# A nanobody against a helical face of a RelE/ParE family toxin

The site offered by this target, a type II toxin-antitoxin RelE/ParE family toxin from Bacteroidota, mixes greasy side chains with charged ones. Isoleucines, a methionine and a phenylalanine lie among lysines and acidic residues on a largely helical surface. A binder has to cover the hydrocarbon without leaving nearby charges short of water or a partner.

Target sequence: MEVRFRNIYLEKLFQGIEIKKKPLYSEETVIGFKKAIIKIAMADNSVQLRKLKSLHFEALKGNRQGQYSIRVNKKYRLIFTFEQTQIVISEVVMIEELSNHYK

Starting nanobody (VHH): EVQLVESGGGLVQAGGSLRLSCVASGIDIGNDFLAWYRQPPGNERDWVATIHEDKGLYADSVKGRFTVSRDNAKNTLYLQMNSLEPEDTATYYCWDFDKKIWGQGTLVTVSS

Predicted structure:
Amino acid sequence: MEVRFRNIYLEKLFQGIEIKKKPLYSEETVIGFKKAIIKIAMADNSVQLRKLKSLHFEALKGNRQGQYSIRVNKKYRLIFTFEQTQIVISEVVMIEELSNHYK
Amino acid sequence: EVQLVESGGGLVQAGGSLRLSCVASGIDIGNDFLAWYRQPPGNERDWVATIHEDKGLYADSVKGRFTVSRDNAKNTLYLQMNSLEPEDTATYYCWDFDKKIWGQGTLVTVSS
């Protein structure tokens, strides 16, 4: 699937371009981020992406309705949307910042 | 004892070809997501290609010129590089996304 980035910082991070500011994410998180992007890009469609159980694909709810997430590592998830045939990557957020679990 | 070892780098004229190998030892690459990265002199490591199962994915700069493949019986990842350009000059590293290990690198120099 074709992948775009809403955020230039994330695009540069994926490409390995030097970012002069203090890094926002650890080396482990950057590796997980790159792996997640590559897994999305290699999937033929969203059905195939959902079958990759290690990704923990979720449709988000509430104020993030229409957004989706997959696992980056134990602490972070990758947030994206579907735009026709493209996936638009928007954020990497800590799991505790997601409000998709309610009681 | 667990390692990835690249080989096949060297000096080549522009337009030439090289085949890089990455042999795994102490681990089994199985169906891992395996990749090639490269680090041009004075620059960061850039993604080149990834293979999983029979499907390869390539950076735009190498599409149509490079082919990633693997031989699980030999526990080896390959990168066939054709139509080499001076901009392809870099140290090439193999990477296993699932086991999170790098190879030591092999230098490729493309002269004009």

All structures and outcomes here are computed predictions, and none is measured. Numbering is sequential along each chain and follows no antibody scheme. Each step makes its replacements in the running best, initially the starting nanobody, and is judged against it.

## Step 1. Trp95Gly

The binder's Trp95, in CDR3, rests against target Ile31. Removing its side chain leaves predicted binding about the same, and the starting design stays.

Gly95 makes no lasting contact, and the nanobody shifts. Its Trp47 gains target Gln15, and its Leu57 and Phe97 reach target Phe14, while its Phe33 leaves target Lys39 and Met42 and its Glu44 leaves target Glu18. The new packing may offset the loss.

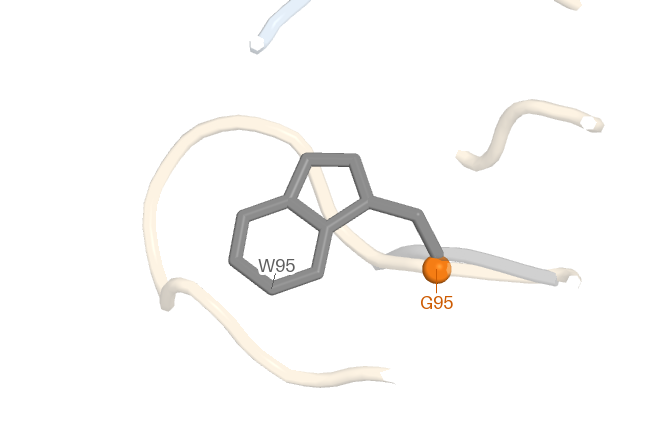
Trp95Gly, with the old binder laid onto the new pose and no target residue near enough to draw; close-ups show old side chains gray, new ones orange and target residues blue. In every panel, a dashed line is a polar contact in that particular model; a bond that most other predictions lack is treated as absent in the text.

## Step 2. Phe33Gln + Lys55Asn

Phe33 in CDR1 lies on target Lys39 and Met42. Lys55 in CDR2 packs against that methionine, hydrogen-bonds to its backbone and forms a salt bridge with target Asp44. The variant is expected to be a weaker binder and is dropped.

It has no reliable pose. Losing an aromatic face or a long cation could each be responsible.

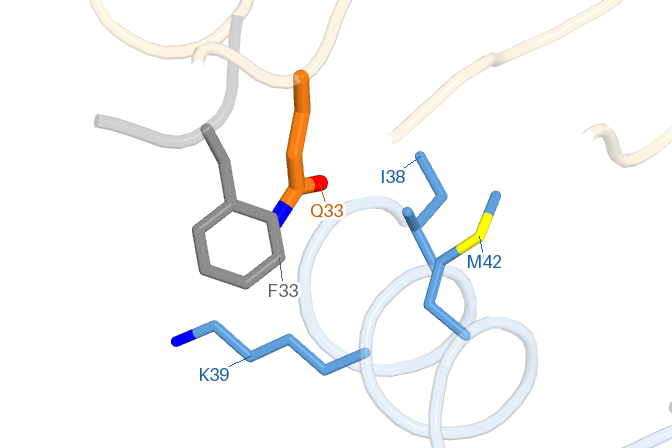
Phe33Gln beside target Ile38, Lys39 and Met42.

## Step 3. Asp98Gly

CDR3's Asp98 forms a salt bridge with target Lys35. Glycine here is predicted to destabilize the complex, so the aspartate stays.

The variant cannot be placed with confidence. The lost charge pair is the likely cause, although glycine may also loosen the loop.

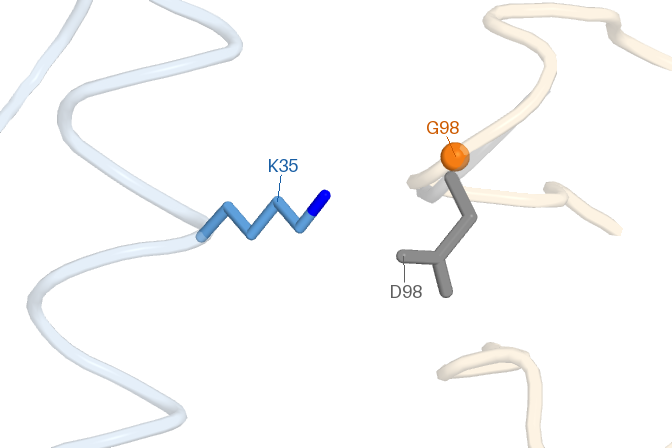
Asp98Gly near target Lys35, with the variant laid onto the earlier design's pose.

## Step 4. Leu57Asn + Asp98Val

Leu57 in CDR2 covers target Ala41 and Met42, and Asp98 again starts out paired with target Lys35. Weaker binding is expected, and neither replacement is kept.

No dependable pose emerges. Valine, like glycine, cannot pair with the lysine, which may be explanation enough. An amide facing a greasy patch could add to the cost.

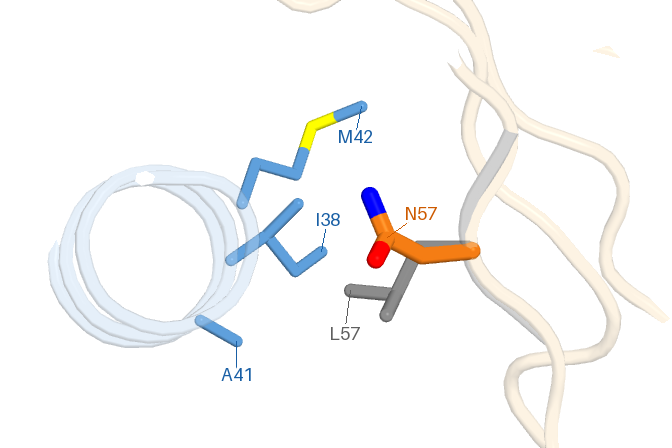
Leu57Asn near target Ile38, Ala41 and Met42, with the variant laid onto the earlier design's pose.

## Step 5. His52Asp + Phe97Tyr

His52 in CDR2 touches target Met42, while Phe97 in CDR3 lies against target Lys35 and Ile38. Together the replacements are predicted to destabilize the complex and are set aside.

The docking becomes uncertain. Both add polarity where the binder meets nonpolar atoms, so either might carry a cost in displaced water.

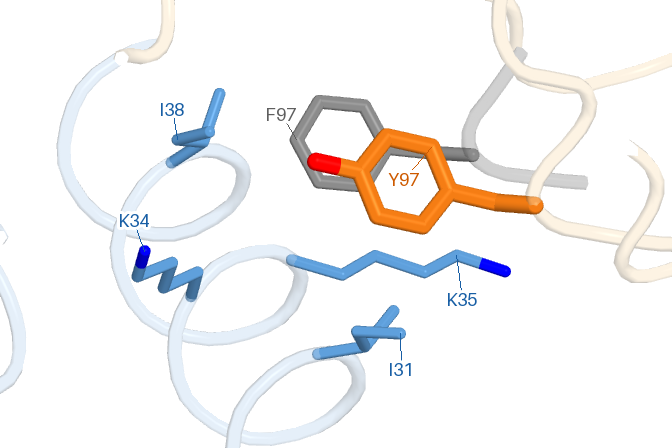
Phe97Tyr with target Ile31, Lys34, Lys35 and Ile38.

## Step 6. Thr50Ser + Leu57Phe

CDR2's Thr50 contacts target Ile38 and Met42, next to Leu57 on target Ala41 and Met42. This pair is expected to give a weaker binder, leaving the running best unchanged.

The model settles on no trustworthy arrangement. Serine gives up a methyl group and phenylalanine adds a rigid ring, and either could spoil a close fit.

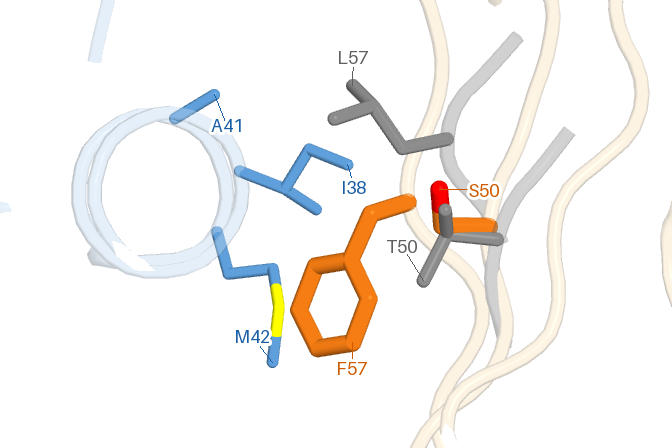
Thr50Ser + Leu57Phe beside target Ile38, Ala41 and Met42.

## Step 7. Phe33Trp

The binder's Phe33, on target Lys39 and Met42, is exchanged for a larger aromatic. The prediction is a destabilized complex, and phenylalanine remains.

There is no reliable pose to inspect, but this single replacement suggests that aromatic character is not enough. The indole may be too large for the space.

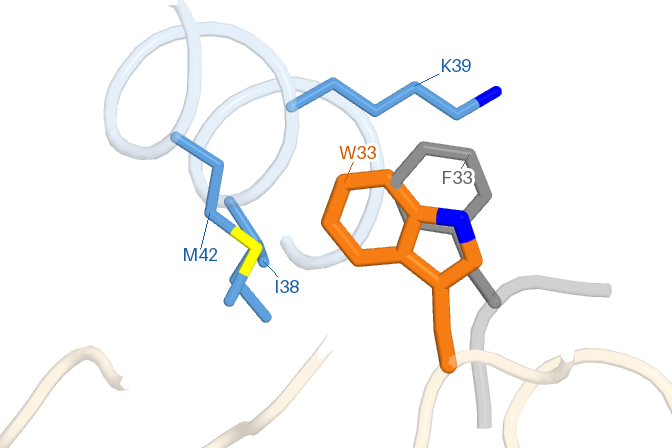
Phe33Trp near target Ile38, Lys39 and Met42.

## Step 8. Asp28Ser + Gly30Asp

Neither CDR1 residue is in regular contact with the target. Predicted binding is essentially unchanged, and the pair is not adopted.

The new residues also stay clear of the toxin, so moving a negative charge along this stretch appears to matter little.

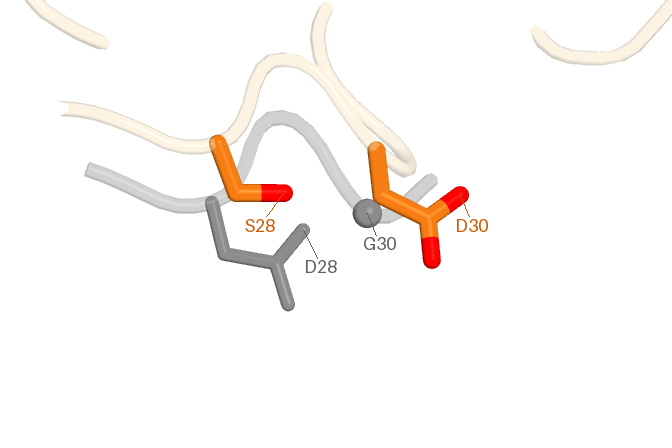
Asp28Ser + Gly30Asp, with no target residue close enough to draw.

## Step 9. Lys100Arg

Lys100 in CDR3 only grazes target Glu28. With arginine, the nanobody is expected to be a stronger binder, and it becomes the running best.

Arg100 packs against target Ile31, and the binder's Phe33 trades target Met42 for Lys35. Arginine keeps the positive charge near target Glu27 and Glu28, while its longer reach and flat guanidinium probably cover the isoleucine better.

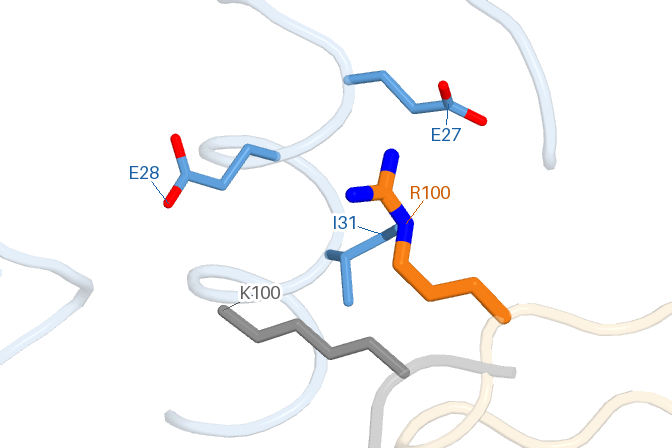
Lys100Arg with target Glu27, Glu28 and Ile31.

## Step 10. Asn31Asp + Leu57Ile

Asn31 in CDR1 has no persistent target contact, and Leu57 now touches target Ile38, Ala41 and Met42. The variant is expected to bind about as well as the running best, which is retained.

Asp31 stays off the target, and Ile57 meets the same residues as leucine. The patch seems to accept either branching pattern.

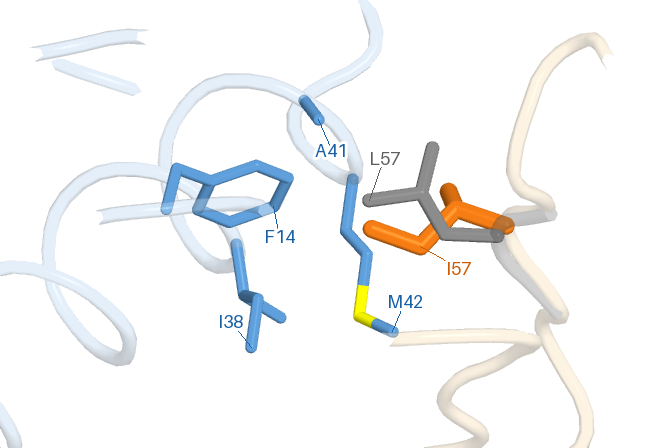
Leu57Ile among target Phe14, Ile38, Ala41 and Met42.

## Step 11. Lys55Tyr

The binder's Lys55 holds target Met42 by packing and a backbone hydrogen bond, and pairs with target Asp44. Tyrosine is predicted to destabilize the complex and is not carried forward.

Tyr55 packs on target Ala41 and Met42 and hydrogen-bonds to the Ala41 backbone, while framework Tyr37 gains a hydrogen bond to target Lys34. These apparently do not replace what a flexible cation offers near the helix end, where backbone carbonyls and an aspartate favor positive charge.

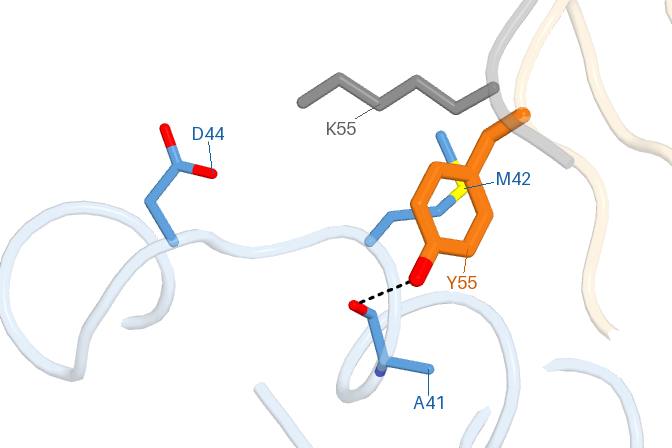
Lys55Tyr beside target Ala41, Met42 and Asp44.

## Step 12. Arg100Ser

The binder's Arg100 lies against target Ile31. Serine is expected to make a weaker binder, so arginine stays.

The pose is no longer well defined. A short, neutral side chain presumably neither reaches the isoleucine nor complements the neighboring glutamates.

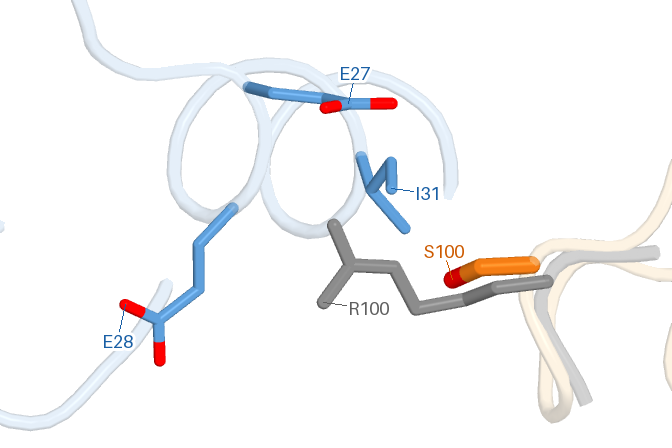
Arg100Ser near target Glu27, Glu28 and Ile31.

## Step 13. Ile51Phe + Leu57Ile

In CDR2, Ile51 just brushes target Met42, while Leu57 covers target Ile38, Ala41 and Met42. The combination is predicted to stabilize the complex, and both replacements enter the running best.

Each new residue keeps its predecessor's contacts, and the binder's Trp95 loses target Ile31, so contacts do not explain the gain. Ile57 was part of a neutral pair in step 10, which hints that Phe51 helps, perhaps by shaping CDR2, but it is not tested alone.

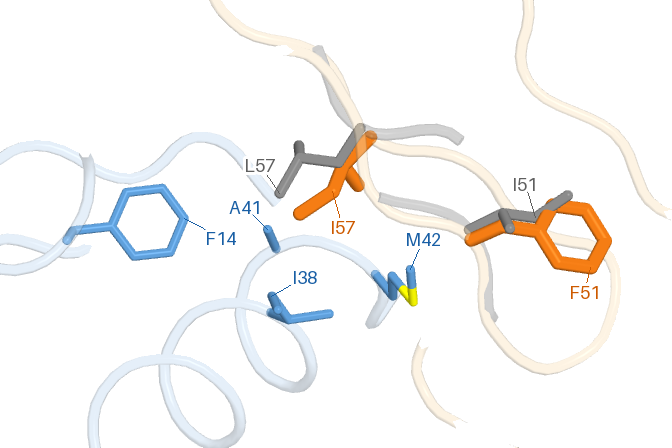
Ile51Phe + Leu57Ile with target Phe14, Ile38, Ala41 and Met42.

## Step 14. Asn31Asp + Phe97Met

The binder's Asn31 remains away from the toxin, and its Phe97 lies on target Lys34, Lys35 and Ile38. A stronger binder is expected, and this variant takes over as the running best.

Met97 keeps the lysines but leaves Ile38, and Asp31 makes no stable contact. The binder's Trp95 now packs against target Ile17, Ile31 and Lys34, while its Lys55 loses the salt bridge to target Asp44. Flexible methionine may let the tryptophan settle in, though a contribution from Asp31 cannot be excluded.

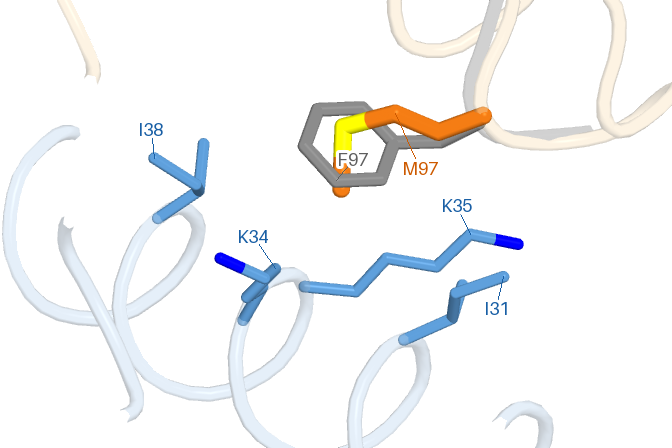
Phe97Met among target Ile31, Lys34, Lys35 and Ile38.

## Step 15. Trp95Val

The binder's Trp95 now spans target Ile17, Ile31 and Lys34. Valine is predicted to destabilize the complex severely and is discarded.

Val95 has no steady contact. Framework Tyr37 and Arg45 lose target Ile17, which the binder's Glu44 now touches, and Met97 moves from target Lys35 to Ile38. Glycine was tolerated in step 1, when the tryptophan touched only Ile31 and the binder could shift. The ring's value therefore seems to depend on how well it is seated.

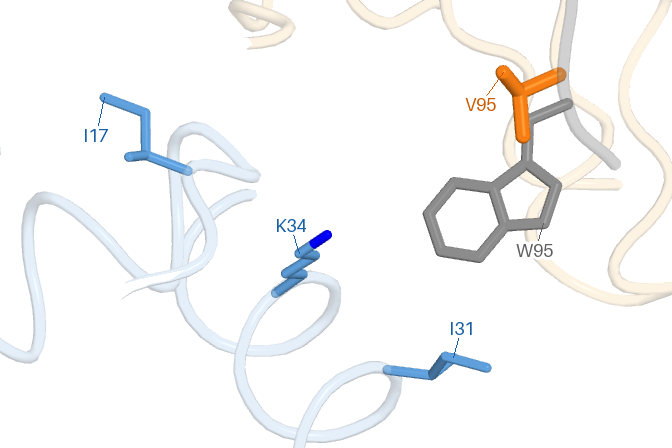
Trp95Val with target Ile17, Ile31 and Lys34.

## Step 16. Arg100Ile

By now the binder's Arg100 forms a salt bridge with target Glu27 and packs on target Glu28 and Ile31. The isoleucine variant is expected to be a much weaker binder, and arginine is retained.

Ile100 does not stay on the target. Although Met97 gains target Ile38, hydrogen bonds disappear from Tyr37 to target Lys34 and from Lys55 to the target Met42 backbone. Taken with serine and lysine, this suggests that the position needs both reach and positive charge.

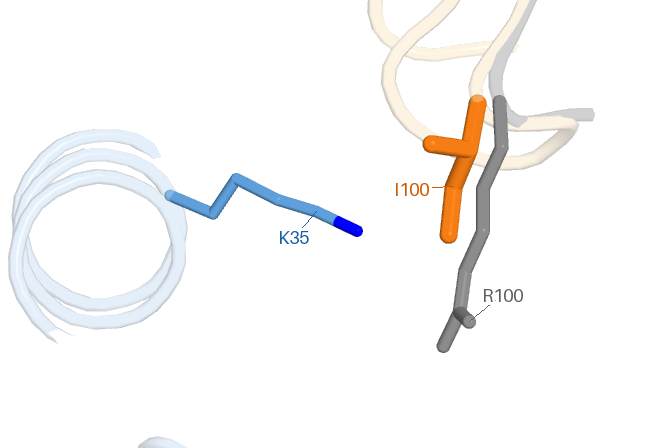
Arg100Ile with target Lys35, the old binder laid onto the new pose.

## Step 17. Thr50Leu + Phe51Glu

The binder's Thr50 sits on target Ile38, and its Phe51 hardly reaches target Met42. A large destabilization is predicted, and the running best stands.

Leu50 and Glu51 keep those contacts, but across the interface Trp95 loses target Ile17 and Ile31, and Arg100 loses target Glu28. Extra bulk at 50 could tilt the binder, or a charge at 51 could disturb CDR2.

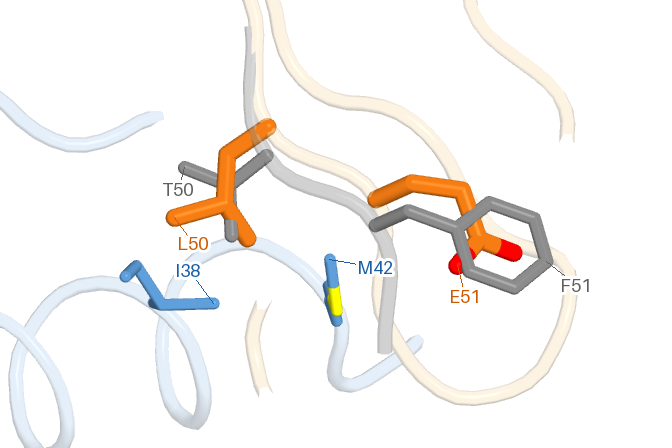
Thr50Leu + Phe51Glu beside target Ile38 and Met42.

## Step 18. Phe33Leu + Phe51Tyr

The binder's Phe33 covers target Lys35, Ile38 and Lys39, while its Phe51 is marginal to target Met42. This variant is expected to be a far weaker binder and is not kept.

No credible pose is found. Leucine may cover the helix less well than a flat ring, or the added hydroxyl may be unwelcome at 51. The pair does not separate these possibilities.

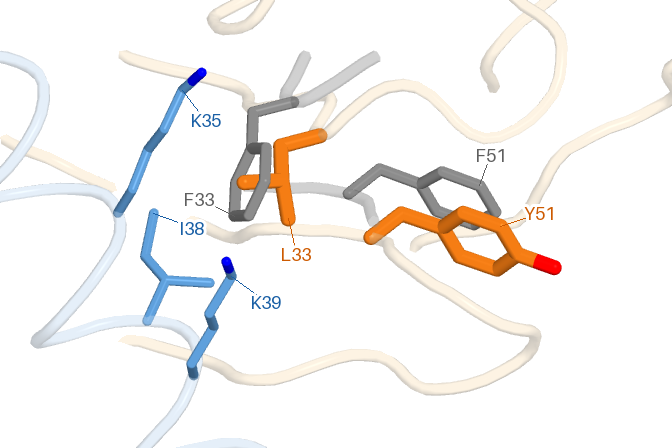
Phe33Leu + Phe51Tyr near target Lys35, Ile38 and Lys39.

## The overall best design

The best design comes from step 14 and carries Asn31Asp + Ile51Phe + Leu57Ile + Phe97Met + Lys100Arg. It is expected to be a far stronger binder than the starting nanobody, and its interface is modelled with confidence.

Final sequence: EVQLVESGGGLVQAGGSLRLSCVASGIDIGDDFLAWYRQPPGNERDWVATFHEDKGIYADSVKGRFTVSRDNAKNTLYLQMNSLEPEDTATYYCWDMDKRIWGQGTLVTVSS

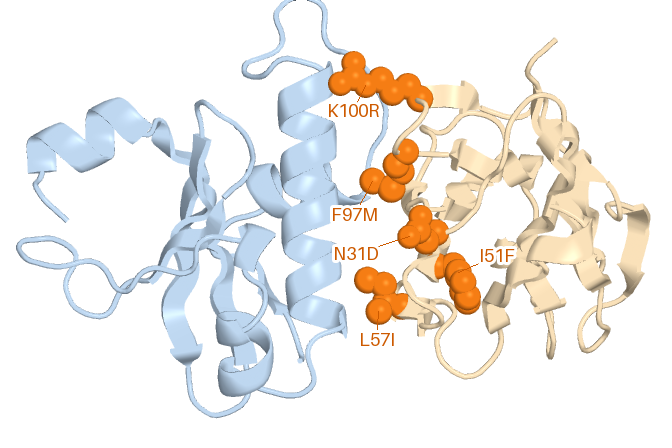
The whole final complex, with the target pale blue, the binder pale orange and side chains that differ from the start as orange spheres.

## What this target wants from a binder

The predictions favor closely fitted nonpolar cover along the target helix from Ile31 to Met42. On the binder, that means phenylalanine at 33 over target Lys35, Ile38 and Lys39, and leucine or isoleucine at 57 over target Ile38, Ala41 and Met42. Thr50 and His52 complete this patch, though neither is varied alone. The favored design also has Phe51, and a flexible Met97 beside a Trp95 seated on target Ile17, Ile31 and Lys34.

Around that core, the models favor complementary charges: Arg100 toward target Glu27, Asp98 toward target Lys35, and Lys55 at the target Met42 backbone. The framework contributes too, with Tyr37, Arg45 and Trp102 around target Ile17, Tyr37 hydrogen-bonded to target Lys34, and Trp47 packed on target Phe14 and Gln15 with a backbone hydrogen bond to the latter.

The predictions argue against neutralizing binder positions 55, 98 or 100, enlarging Phe33, or shrinking Trp95 once it is well packed. With less certainty, because the evidence comes from paired replacements, they also disfavor added polarity at 51, 52, 57 and 97 and changes of size at 50. Binder positions 28, 30 and 31 make no steady contact and appear the most forgiving.